Biochemist: The target is the Tox-REase-5 domain-containing protein from Neisseria weixii, MSVADSSRDSIVPALVYNNPDSNGNHFVKFDGYEILPDGTVQLIDSKTQLPLWSETTQRSTALNLERVANAVKQNPNFKVMYEFPDETSRNDAFEFIRDSGFAKQIQTRVRE
The starting binder is an antibody Fv with a heavy chain (HC) and a light chain (LC), each numbered sequentially from its first residue: VH: DVQLQESGPSLVKPSQTLSLTCSVTGDSKYSISPSWIRKFPGNRLEYMGYVTLLGNAFYNPSLKSRISITRDTSKNQYYLDLNSVTTEDTATYYCANGQLAYWGQGTLVTVSA VL: DIVLTQSPATLSVTPGNSVSLSCRASQSVESFLHWYQQKSHESPRLLIKAASKLLSGIPSRFSGSGSGTDFTLSINSVETEDFGMYFCQQSYYEPFTFGGGTKLEIK

Here is the predicted structure of the unmutated complex.
């Protein structure tokens, strides 16, 4: 796991990545992780829905997805899974992630 | 609701560039750039590509070396250029929103000498 | 590319009878399979999104079912305005692909 501790009171997994627009280490934080059968670490972020209700939030969400996708590209031994409470919220997110160009890096599922 | 309308020439000569404009009006749940789709004689539909909200273009690999999709967000217009056309590019060209729920009326482009 | 195979290619029906149209995907597309109607000289019209979600303004005689690779569009009690072409389209894998269509015609 390419991880840095992001909180002095809790440990969360994070991906370290380089942002071409700024110097220094940057981090994307996740709620947890799981180990897949092939040994790959899948980083998990639990969401209620993606923020998509305005043009401004859609652009902000797309920029955040780009950051996560860049982190995944720089950490090829990890996978990213977004979890959603129901099929409607998951499918809305899947379509937006795909339409933003990040379907290869960011996968989605309905939370158990 | 979203309304889309295609505009451009109806006749293009082989080896030239086919250039079309999609003009978009109205409100949409997603601000994703329109997609381009074409329908050949014989009822075959082909998804051509789109440009993302962040400006990245995605193209059907069958067209990748010949297609360019660009946008002018201030005019809410989206542009399709298809280079080096042949008679096999004769089709009705549509633009549609990202969910493909709203389609323009389509414009028939004939490629003929 | 994901191949969508629609069958039958042509379906002749007497108005009032019910029909089912098939779309089969070469790989799973989960529920990201959509159904369109296209009448002569018109643009495609989205009927069913995500396998089974009927769009607003589409008559309730239309319904969709299936997931994964096998999908069905059903029309209960076909009306004369229903005649035309029907296409399925998947949006799970890029590039998006369409089926070859089913022509629904009067018997």
């Amino acid at each position: 796991m390419s991880v840095a501790d992001s909180s002095r009171d809790s440990i969360v997994p994070a991906l370290v990545y380089n942002n071409p627009d700024s110097n220094g280490n940057h981090f994307v934080k996740f709620d947890g992780y799981e180990i897949l059968p092939d040994g790959t670490v899948q980083l998990i972020d639990s969401k209620t829905q993606l923020p998509l209700w305005s043009e401004t939030t859609q652009r902000s969400t797309a920029l955040n997805l780009e950051r996560v996708a860049n982190a995944v590209k720089q950490n090829p031994n990890f996978k990213v899974m977004y979890e959603f409470p129901d099929e409607t919220s998951r499918n809305d997110a899947f379509e937006f992630i795909r339409d933003s160009g990040f379907a290869k890096q960011i996968q989605t599922r309905v939370r158990e | 609701d979203v309304q889309l309308q295609e505009s451009g020439p109806s006749l293009v000569k082989p080896s030239q560039t086919l250039s079309l404009t999609c003009s978009v009006t109205g409100d949409s749940k997603y601000s994703i750039s329109p997609s381009w789709i074409r329908k050949f004689p014989g009822n075959r539909l082909e998804y051509m590509g789109y440009v993302t909200l962040l400006g990245n273009a995605f193209y059907n690999p069958s067209l990748k070396s010949r297609i360019s999709i660009t946008r002018d967000t201030s005019k809410n217009q989206y542009y399709l250029d298809l280079n080096s056309v042949t008679t096999e590019d004769t089709a009705t060209y549509y633009c549609a929103n990202g969910q493909l729920a709203y389609w323009g009326q389509g414009t028939l482009v004939t490629v003929s000498a | 590319d994901i191949v969508l195979t629609q069958s039958p290619a042509t379906l002749s029906v007497t108005p009032g009878n019910s029909v089912s149209l098939s779309c089969r995907a070469s790989q799973s597309v989960e529920s990201f399979l959509h159904w369109y109607q296209q009448k002569s000289h018109e643009s495609p019209r989205l009927l069913i999104k995500a396998a089974s979600k009927l769009l607003s303004g589409i008559p309730s005689r239309f319904s969709g079912s299936g997931s994964g690779t096998d999908f069905t569009l059903s029309i209960n009690s076909v009306e004369t305005e229903d005649f035309g072409m029907y296409f399925c389209q998947q949006s799970y894998y890029e590039p998006f692909t369409f089926g070859g269509g089913t022509k629904l015609e009067i018997k």
Every structure and binding outcome we discuss comes from a computer model, not from a measurement. The first variant carries HC K to N at position 29. K29 sits in CDR-H1, and its backbone hydrogen-bonds to target Q58. Does losing the positive charge matter?

Structural biologist: Predicted affinity is essentially unchanged, so the starting design remains the current lead. N29 keeps the backbone hydrogen bond to Q58. That bond doesn't use the side chain, which probably explains why the swap is tolerated.

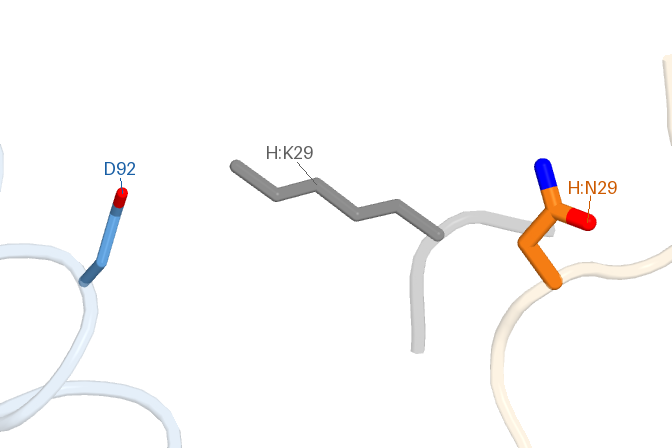
HC K to N at position 29, with the old side chain in gray, the new one in orange and target residue D92 in blue. Throughout, dashed lines are the polar contacts of just the one model drawn; the text counts only contacts that most of the models share.

Biochemist: The next variant has that same HC mutation, K to N at position 29, plus LC Y to Q at position 92. Y92 is in CDR-L3 and rests against target F94.

Structural biologist: This pair is predicted to bind worse than the current lead, which stays as it is. Q92 makes only marginal contact with F94, and N29 no longer holds Q58. Nearby, HC S31 loses its packing against E55 and its backbone hydrogen bond to Q58. K29N alone is neutral, so suspicion falls on Y92Q or on the combination. A polar glutamine is probably a poorer partner for an aromatic ring than tyrosine is.

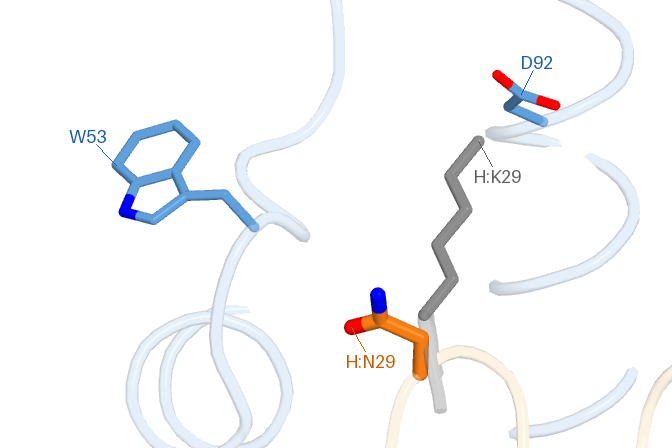
HC K to N at position 29 in the paired variant, with target residues W53 and D92.

Biochemist: Now HC Y to R at position 30, alone. Y30, also in CDR-H1, lies against L52, Q58 and F96 of the target. What does a charged side chain do there?

Structural biologist: It is computed to be neither favorable nor unfavorable, and the current lead is kept. Yet R30 has no lasting contact with the target, and neighboring HC I32 loses F96 and D99. The contacts alone don't explain why so much can go at no predicted cost.

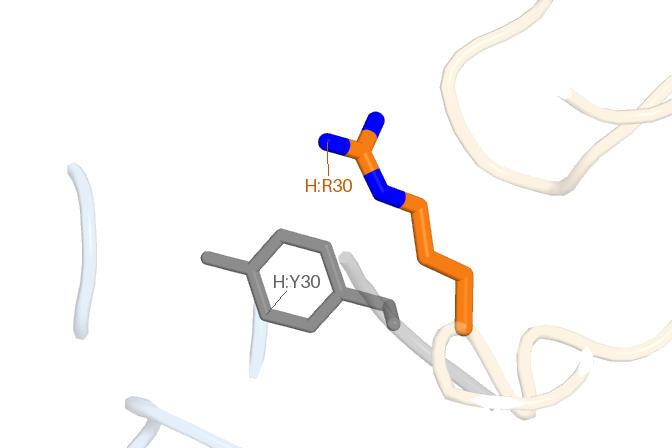
HC Y to R at position 30, with the old binder laid onto the new pose and no target residue close enough to be drawn.

Biochemist: Consider two HC mutations together: K to Y at position 29 and T to L at position 52. K29 offers its backbone bond to Q58, while T52, in CDR-H2, packs against S100.

Structural biologist: Together they are predicted to bind more weakly, so neither is carried forward. L52 reaches both S100 and G101, but Y29 only grazes S54 and Q58, and S31 again loses E55 and its backbone bond to Q58. The model can't say which mutation is to blame. One plausible factor is that leucine brings bulk but no hydrogen-bonding ability beside S100.

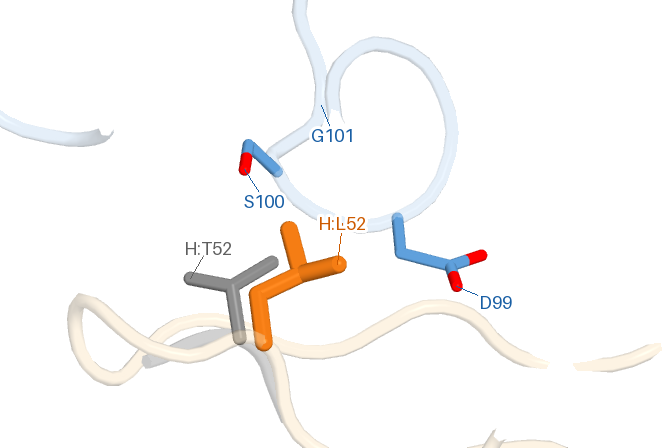
HC T to L at position 52, with target residues D99, S100 and G101.

Biochemist: The next pair spans both chains: HC G to P at position 98, in CDR-H3, and LC E to Y at position 30, in CDR-L1. G98 has only slight contact with D99. E30 forms a salt bridge with target R90.

Structural biologist: Predicted affinity is much lower, and the current lead stands. P98 gains packing against D99, but Y30 on the LC makes no stable contact, and HC I32 loses F96 and D99. Losing a negative charge opposite R90 is a likely contributor, though the proline can't be cleared from this pair.

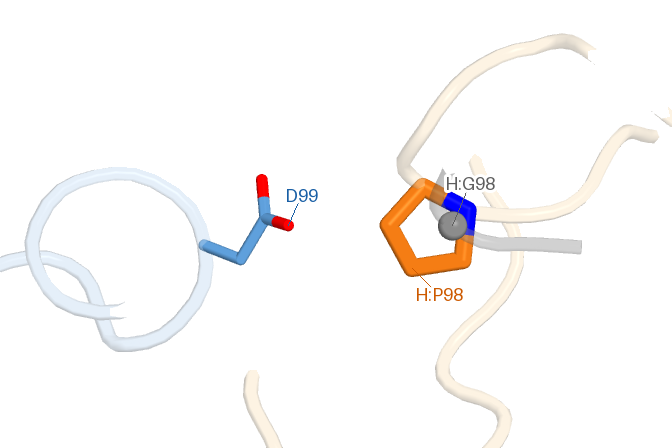
HC G to P at position 98, with target residue D99.

Biochemist: Back on the HC, take Y to W at position 30 with Y to V at position 50. Y30 touches L52, Q58 and F96. Y50, in CDR-H2, packs against D99, and its side chain hydrogen-bonds to the backbone of R98 and D99.

Structural biologist: The model sees no real difference, so the lead doesn't change. W30 keeps only a faint contact with Q58, V50 has none that lasts, and the K29 backbone bond and the I32 packing on F96 disappear. Valine can't replace tyrosine's side-chain hydrogen bonds, yet no penalty shows. The contacts leave that unexplained, and two opposing effects could be canceling.

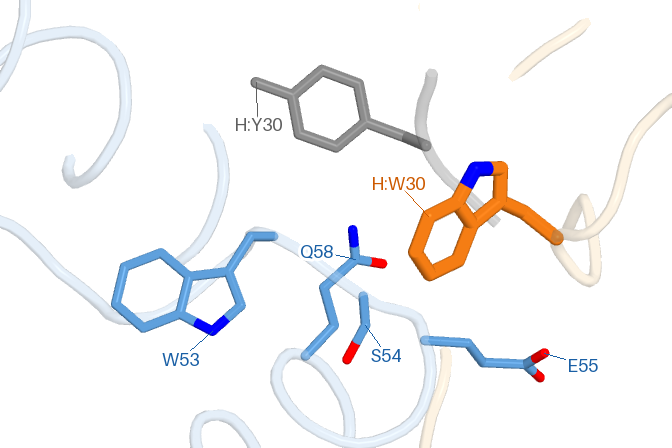
HC Y to W at position 30, with the old binder laid onto the new pose and target residues W53, S54, E55 and Q58.

Biochemist: A subtler one: HC L to I at position 53, in CDR-H2. L53 packs against Q58 and R59. Can such a small change register?

Structural biologist: It does. The variant is predicted to bind better and becomes the current lead, carrying I53 forward. I53 keeps Q58 and R59 and adds a backbone hydrogen bond to R59. HC S28 now hydrogen-bonds to E55 and L54 reaches F102, although S31 loses E55 and its backbone bond to Q58, and I32 loses D99. Isoleucine is as greasy as leucine but differently branched, so shape rather than polarity is the likelier cause.

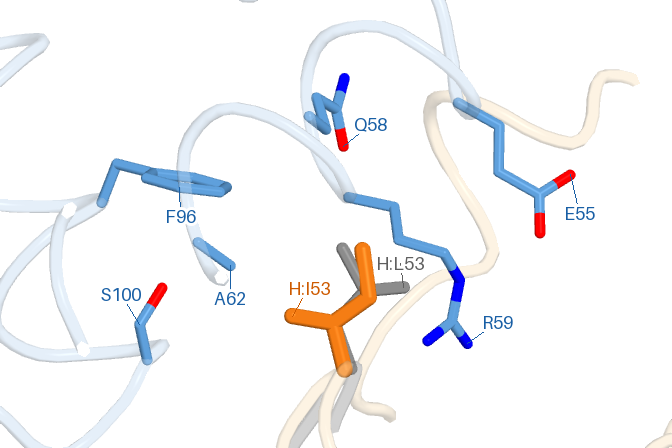
HC L to I at position 53, with target residues E55, Q58, R59, A62, F96 and S100.

Biochemist: On that new lead, try LC Y to R at position 92. Y92 packs against F94, and target R90 is not far away.

Structural biologist: Predicted affinity stays level, and the I53 lead is retained. R92 still packs against F94 but places its positive charge near that of R90. Perhaps the preserved packing makes up for the repulsion.

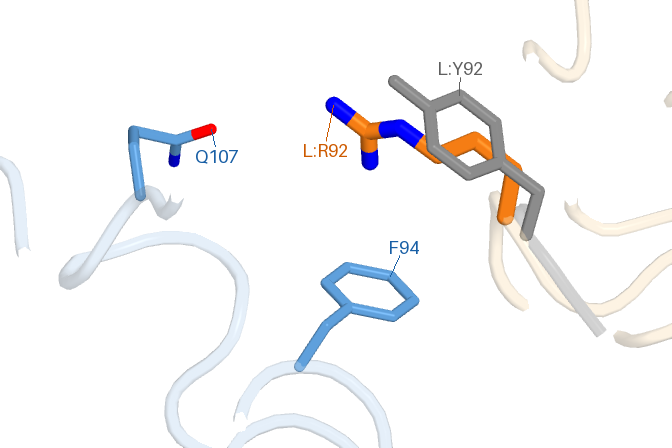
LC Y to R at position 92, with target residues F94 and Q107.

Biochemist: Next come neighboring HC mutations, I to L at position 53 and L to F at position 54. The first restores the original leucine. I53 holds Q58 and R59, while L54 packs against A62, L63, E66 and F102.

Structural biologist: The pair is computed to be unfavorable, so the lead keeps I53 and L54. F54 retains all four of its partners, whereas L53 has only weak contact with R59 and A62 and no backbone bond to R59. That agrees with the earlier preference for isoleucine at position 53, but the effect of F54 can't be separated here.

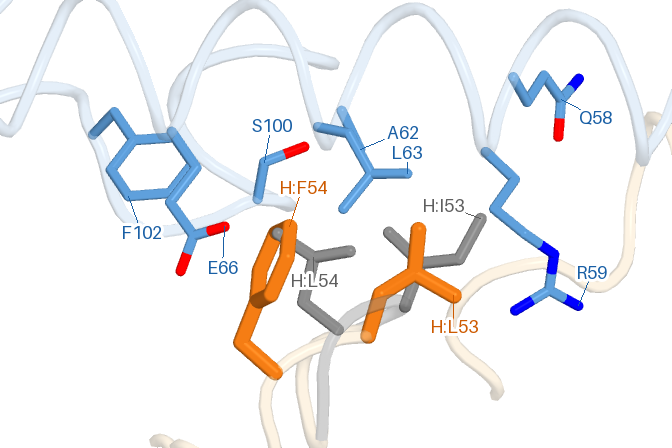
HC L to F at position 54 and I to L at position 53, with target residues Q58, R59, A62, L63, E66, S100 and F102.

Biochemist: Now LC F to L at position 32, in CDR-L1. F32 packs against N91, F94 and E95.

Structural biologist: This one is predicted to bind far more weakly, and F32 stays. L32 keeps F94 but loses N91 and E95, and on the other chain S28 lets go of E55. Leucine is hydrophobic but smaller and not aromatic, so it probably fills this spot poorly.

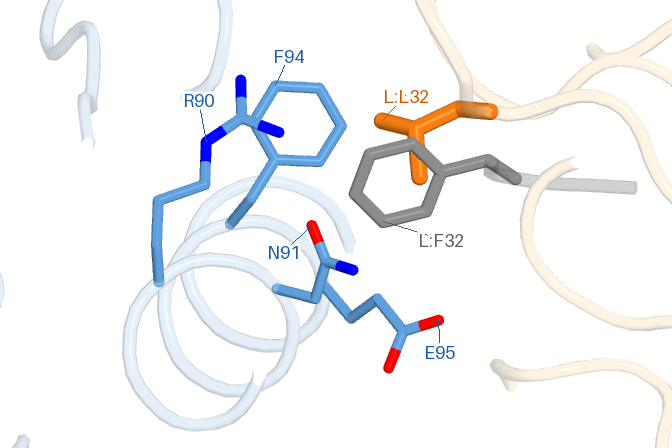
LC F to L at position 32, with target residues R90, N91, F94 and E95.

Biochemist: Another variant changes the same LC residue, F to R at position 32, along with HC S to A at position 28. S28 hydrogen-bonds to E55 and packs against it.

Structural biologist: Predicted affinity again drops sharply, leaving the lead untouched. The whole binding pose shifts. R32 hydrogen-bonds to Q107 instead, A28 touches nothing lastingly, and two LC salt bridges vanish: E30 with R90 and K49 with E95. Replacing an aromatic ring with a charged chain is a plausible cause, but the share due to S28A is unknown.

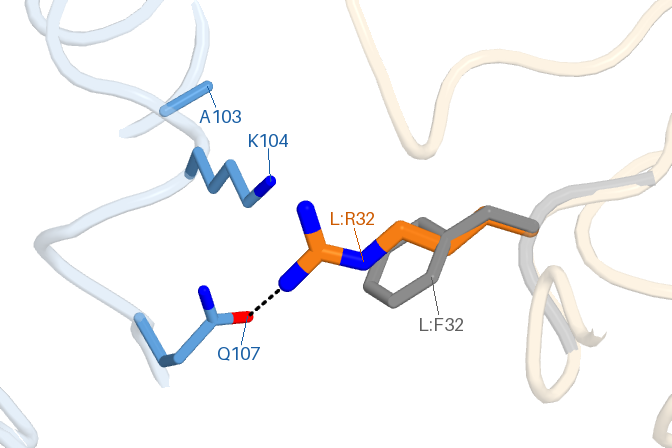
LC F to R at position 32, with the old binder laid onto the new pose and target residues A103, K104 and Q107.

Biochemist: What about LC F to Y at position 96, in CDR-L3? F96 packs against target R98.

Structural biologist: The prediction barely moves, and the lead stays put. Y96 packs against R98 just as F96 does. Both are aromatic and similar in size, which likely accounts for the tie.

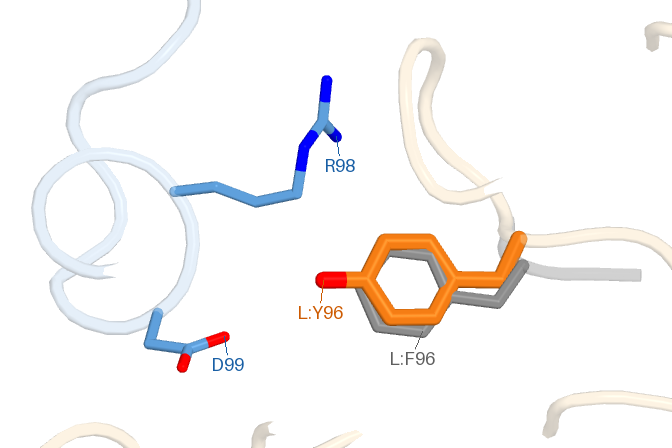
LC F to Y at position 96, with target residues R98 and D99.

Biochemist: HC position 50 returns, this time Y to D on its own. In the lead, Y50 packs against D99 and its side chain hydrogen-bonds to the backbone of R98.

Structural biologist: There is no meaningful change in predicted affinity, so Y50 remains. D50 makes no durable contact, and HC F58 loses G101. An acid near D99 sounds unwelcome, but the model shows no penalty, and the contacts don't say why.

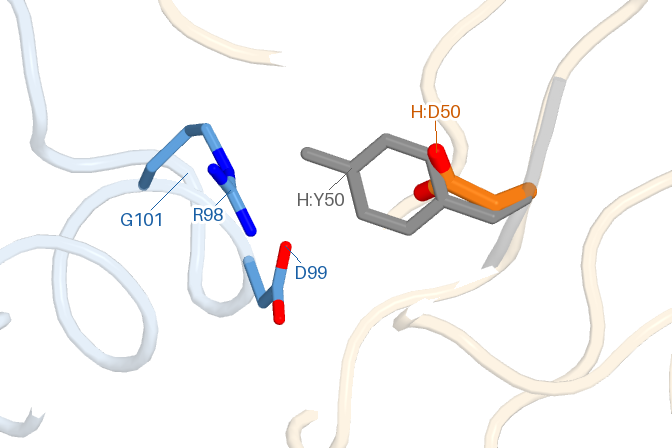
HC Y to D at position 50, with target residues R98, D99 and G101.

Biochemist: Then a pair: HC Q to R at position 99, in CDR-H3, and LC F to W at position 32. Q99 has only slight contact with E95 and D99. F32 covers N91, F94 and E95.

Structural biologist: The pair is predicted to bind more tightly, and both mutations join I53 in the new lead. R99 forms salt bridges with E95 and D99, despite lying near the like-charged R98. W32 keeps all three of F32's partners. HC S33 gains a hydrogen bond to D99 and LC S91 packs against R98, while S28 loses E55 and Y50 loses its packing on D99. A positive charge facing two acids is an attractive explanation, but the two mutations were never modelled apart.

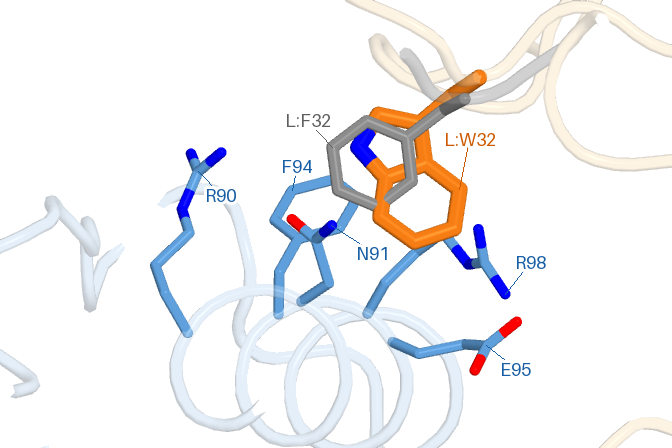
LC F to W at position 32, with target residues R90, N91, F94, E95 and R98.

Biochemist: With that lead, LC E to W at position 30. E30 still has its salt bridge with R90.

Structural biologist: The result is computed to be strongly unfavorable, so E30 stays. W30 finds no stable partner, and HC Y50 loses its bond to the backbone of R98. Since this mutation stands alone, it supports the idea that R90 needs a negative partner, and it makes the loss of E30 a stronger suspect in the earlier pair with P98.

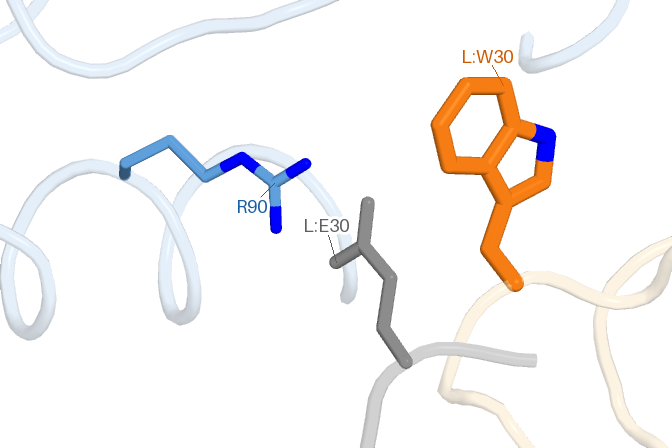
LC E to W at position 30, with target residue R90.

Biochemist: LC S to Q at position 91 lengthens a polar residue in CDR-L3. S91 meets R98 through packing, a backbone hydrogen bond and another hydrogen bond.

Structural biologist: Predicted affinity holds steady, and S91 is kept. Q91 preserves the packing and the backbone bond but not the other one. HC N56 gains E66, while S33 loses D99 and Y50 loses the backbone of R98. Q91 is still polar and still holds R98, which may be enough.

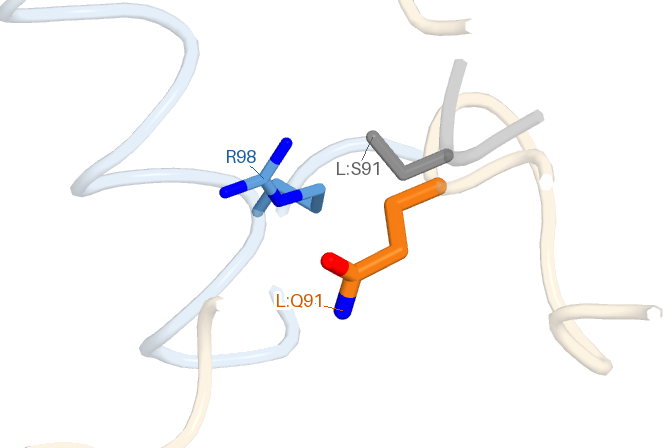
LC S to Q at position 91, with target residue R98.

Biochemist: HC position 52 again, now T to N. T52 packs against S100.

Structural biologist: This variant is predicted to bind better, and N52 enters the lead. N52 keeps the packing, and its side chain adds a hydrogen bond to the backbone of S100. N56 gains E66, F58 gains S100 and LC Y93 gains K104, though S33 loses D99. The likely reason is that asparagine's polar amide can form a bond here that threonine doesn't form in the model.

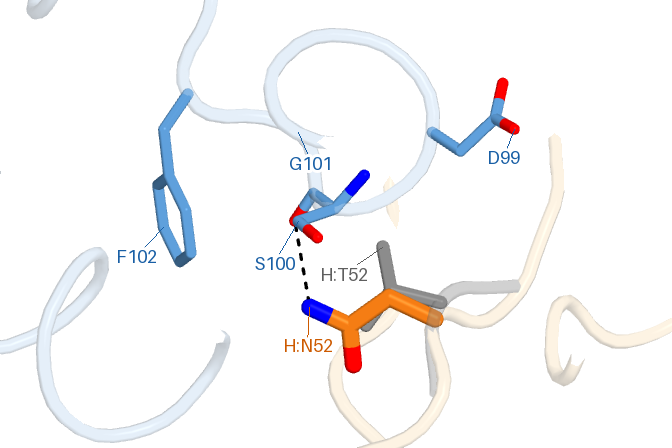
HC T to N at position 52, with target residues D99, S100, G101 and F102.

Biochemist: And HC S to P at position 33, in CDR-H1? In this lead, S33 has no lasting target contact.

Structural biologist: It comes out even, so S33 remains. P33 doesn't touch the target either. Y50 picks up G101 and F58 picks up F102, but those gains bring no predicted benefit. A residue that makes no contact before or after would be expected to matter little.

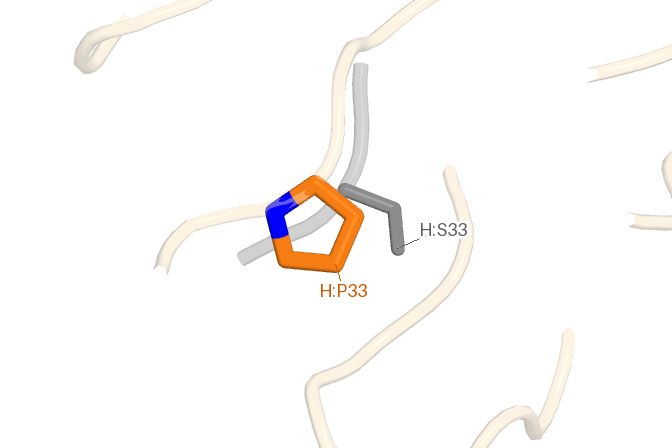
HC S to P at position 33, with no target residue close enough to be drawn.

Biochemist: Which design ends up best, then?

Structural biologist: The one with HC I53, R99 and N52 and LC W32. It is predicted to bind far better than the starting design, with a confidently modelled interface: VH: DVQLQESGPSLVKPSQTLSLTCSVTGDSKYSISPSWIRKFPGNRLEYMGYVNILGNAFYNPSLKSRISITRDTSKNQYYLDLNSVTTEDTATYYCANGRLAYWGQGTLVTVSA VL: DIVLTQSPATLSVTPGNSVSLSCRASQSVESWLHWYQQKSHESPRLLIKAASKLLSGIPSRFSGSGSGTDFTLSINSVETEDFGMYFCQQSYYEPFTFGGGTKLEIK

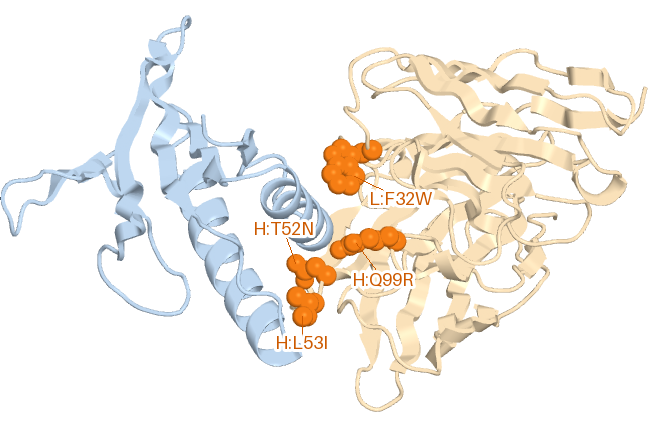
The whole final complex, with the target in pale blue, the binder in pale orange and the side chains that differ from the start as orange spheres.

Biochemist: What does this target want from a binder?

Structural biologist: The predictions favor matching its charges and covering its hydrophobic patches. On the LC, position 30 should stay acidic to pair with R90, since tryptophan there is very costly by itself. Position 32 calls for a large aromatic against N91, F94 and E95. Leucine alone is heavily penalized, and arginine fares as badly alongside S28A. Tryptophan appears in a successful pair, so it is at least compatible, though not proven superior to phenylalanine.

On the HC, isoleucine is favored over leucine at position 53, beside Q58 and R59. Position 52 suits a small polar residue, ideally asparagine, that can bond to the backbone of S100. Leucine there looks doubtful, though it was only modelled with Y29. Arginine at position 99 makes good sense opposite E95 and D99, but its credit is shared with W32. L54 fills the patch around A62, L63 and E66, and phenylalanine offers no demonstrated advantage.

Biochemist: And where is there freedom?

Structural biologist: HC positions 30, 33 and 50 tolerate the changes modelled, even when contacts vanish, so a contact on display isn't always one that counts. LC position 96 accepts either phenylalanine or tyrosine, and position 91 accepts serine or glutamine. LC position 92 tolerates arginine, but glutamine is suspect. Above all, the predictions advise against removing the acid facing R90 or the aromatic facing F94.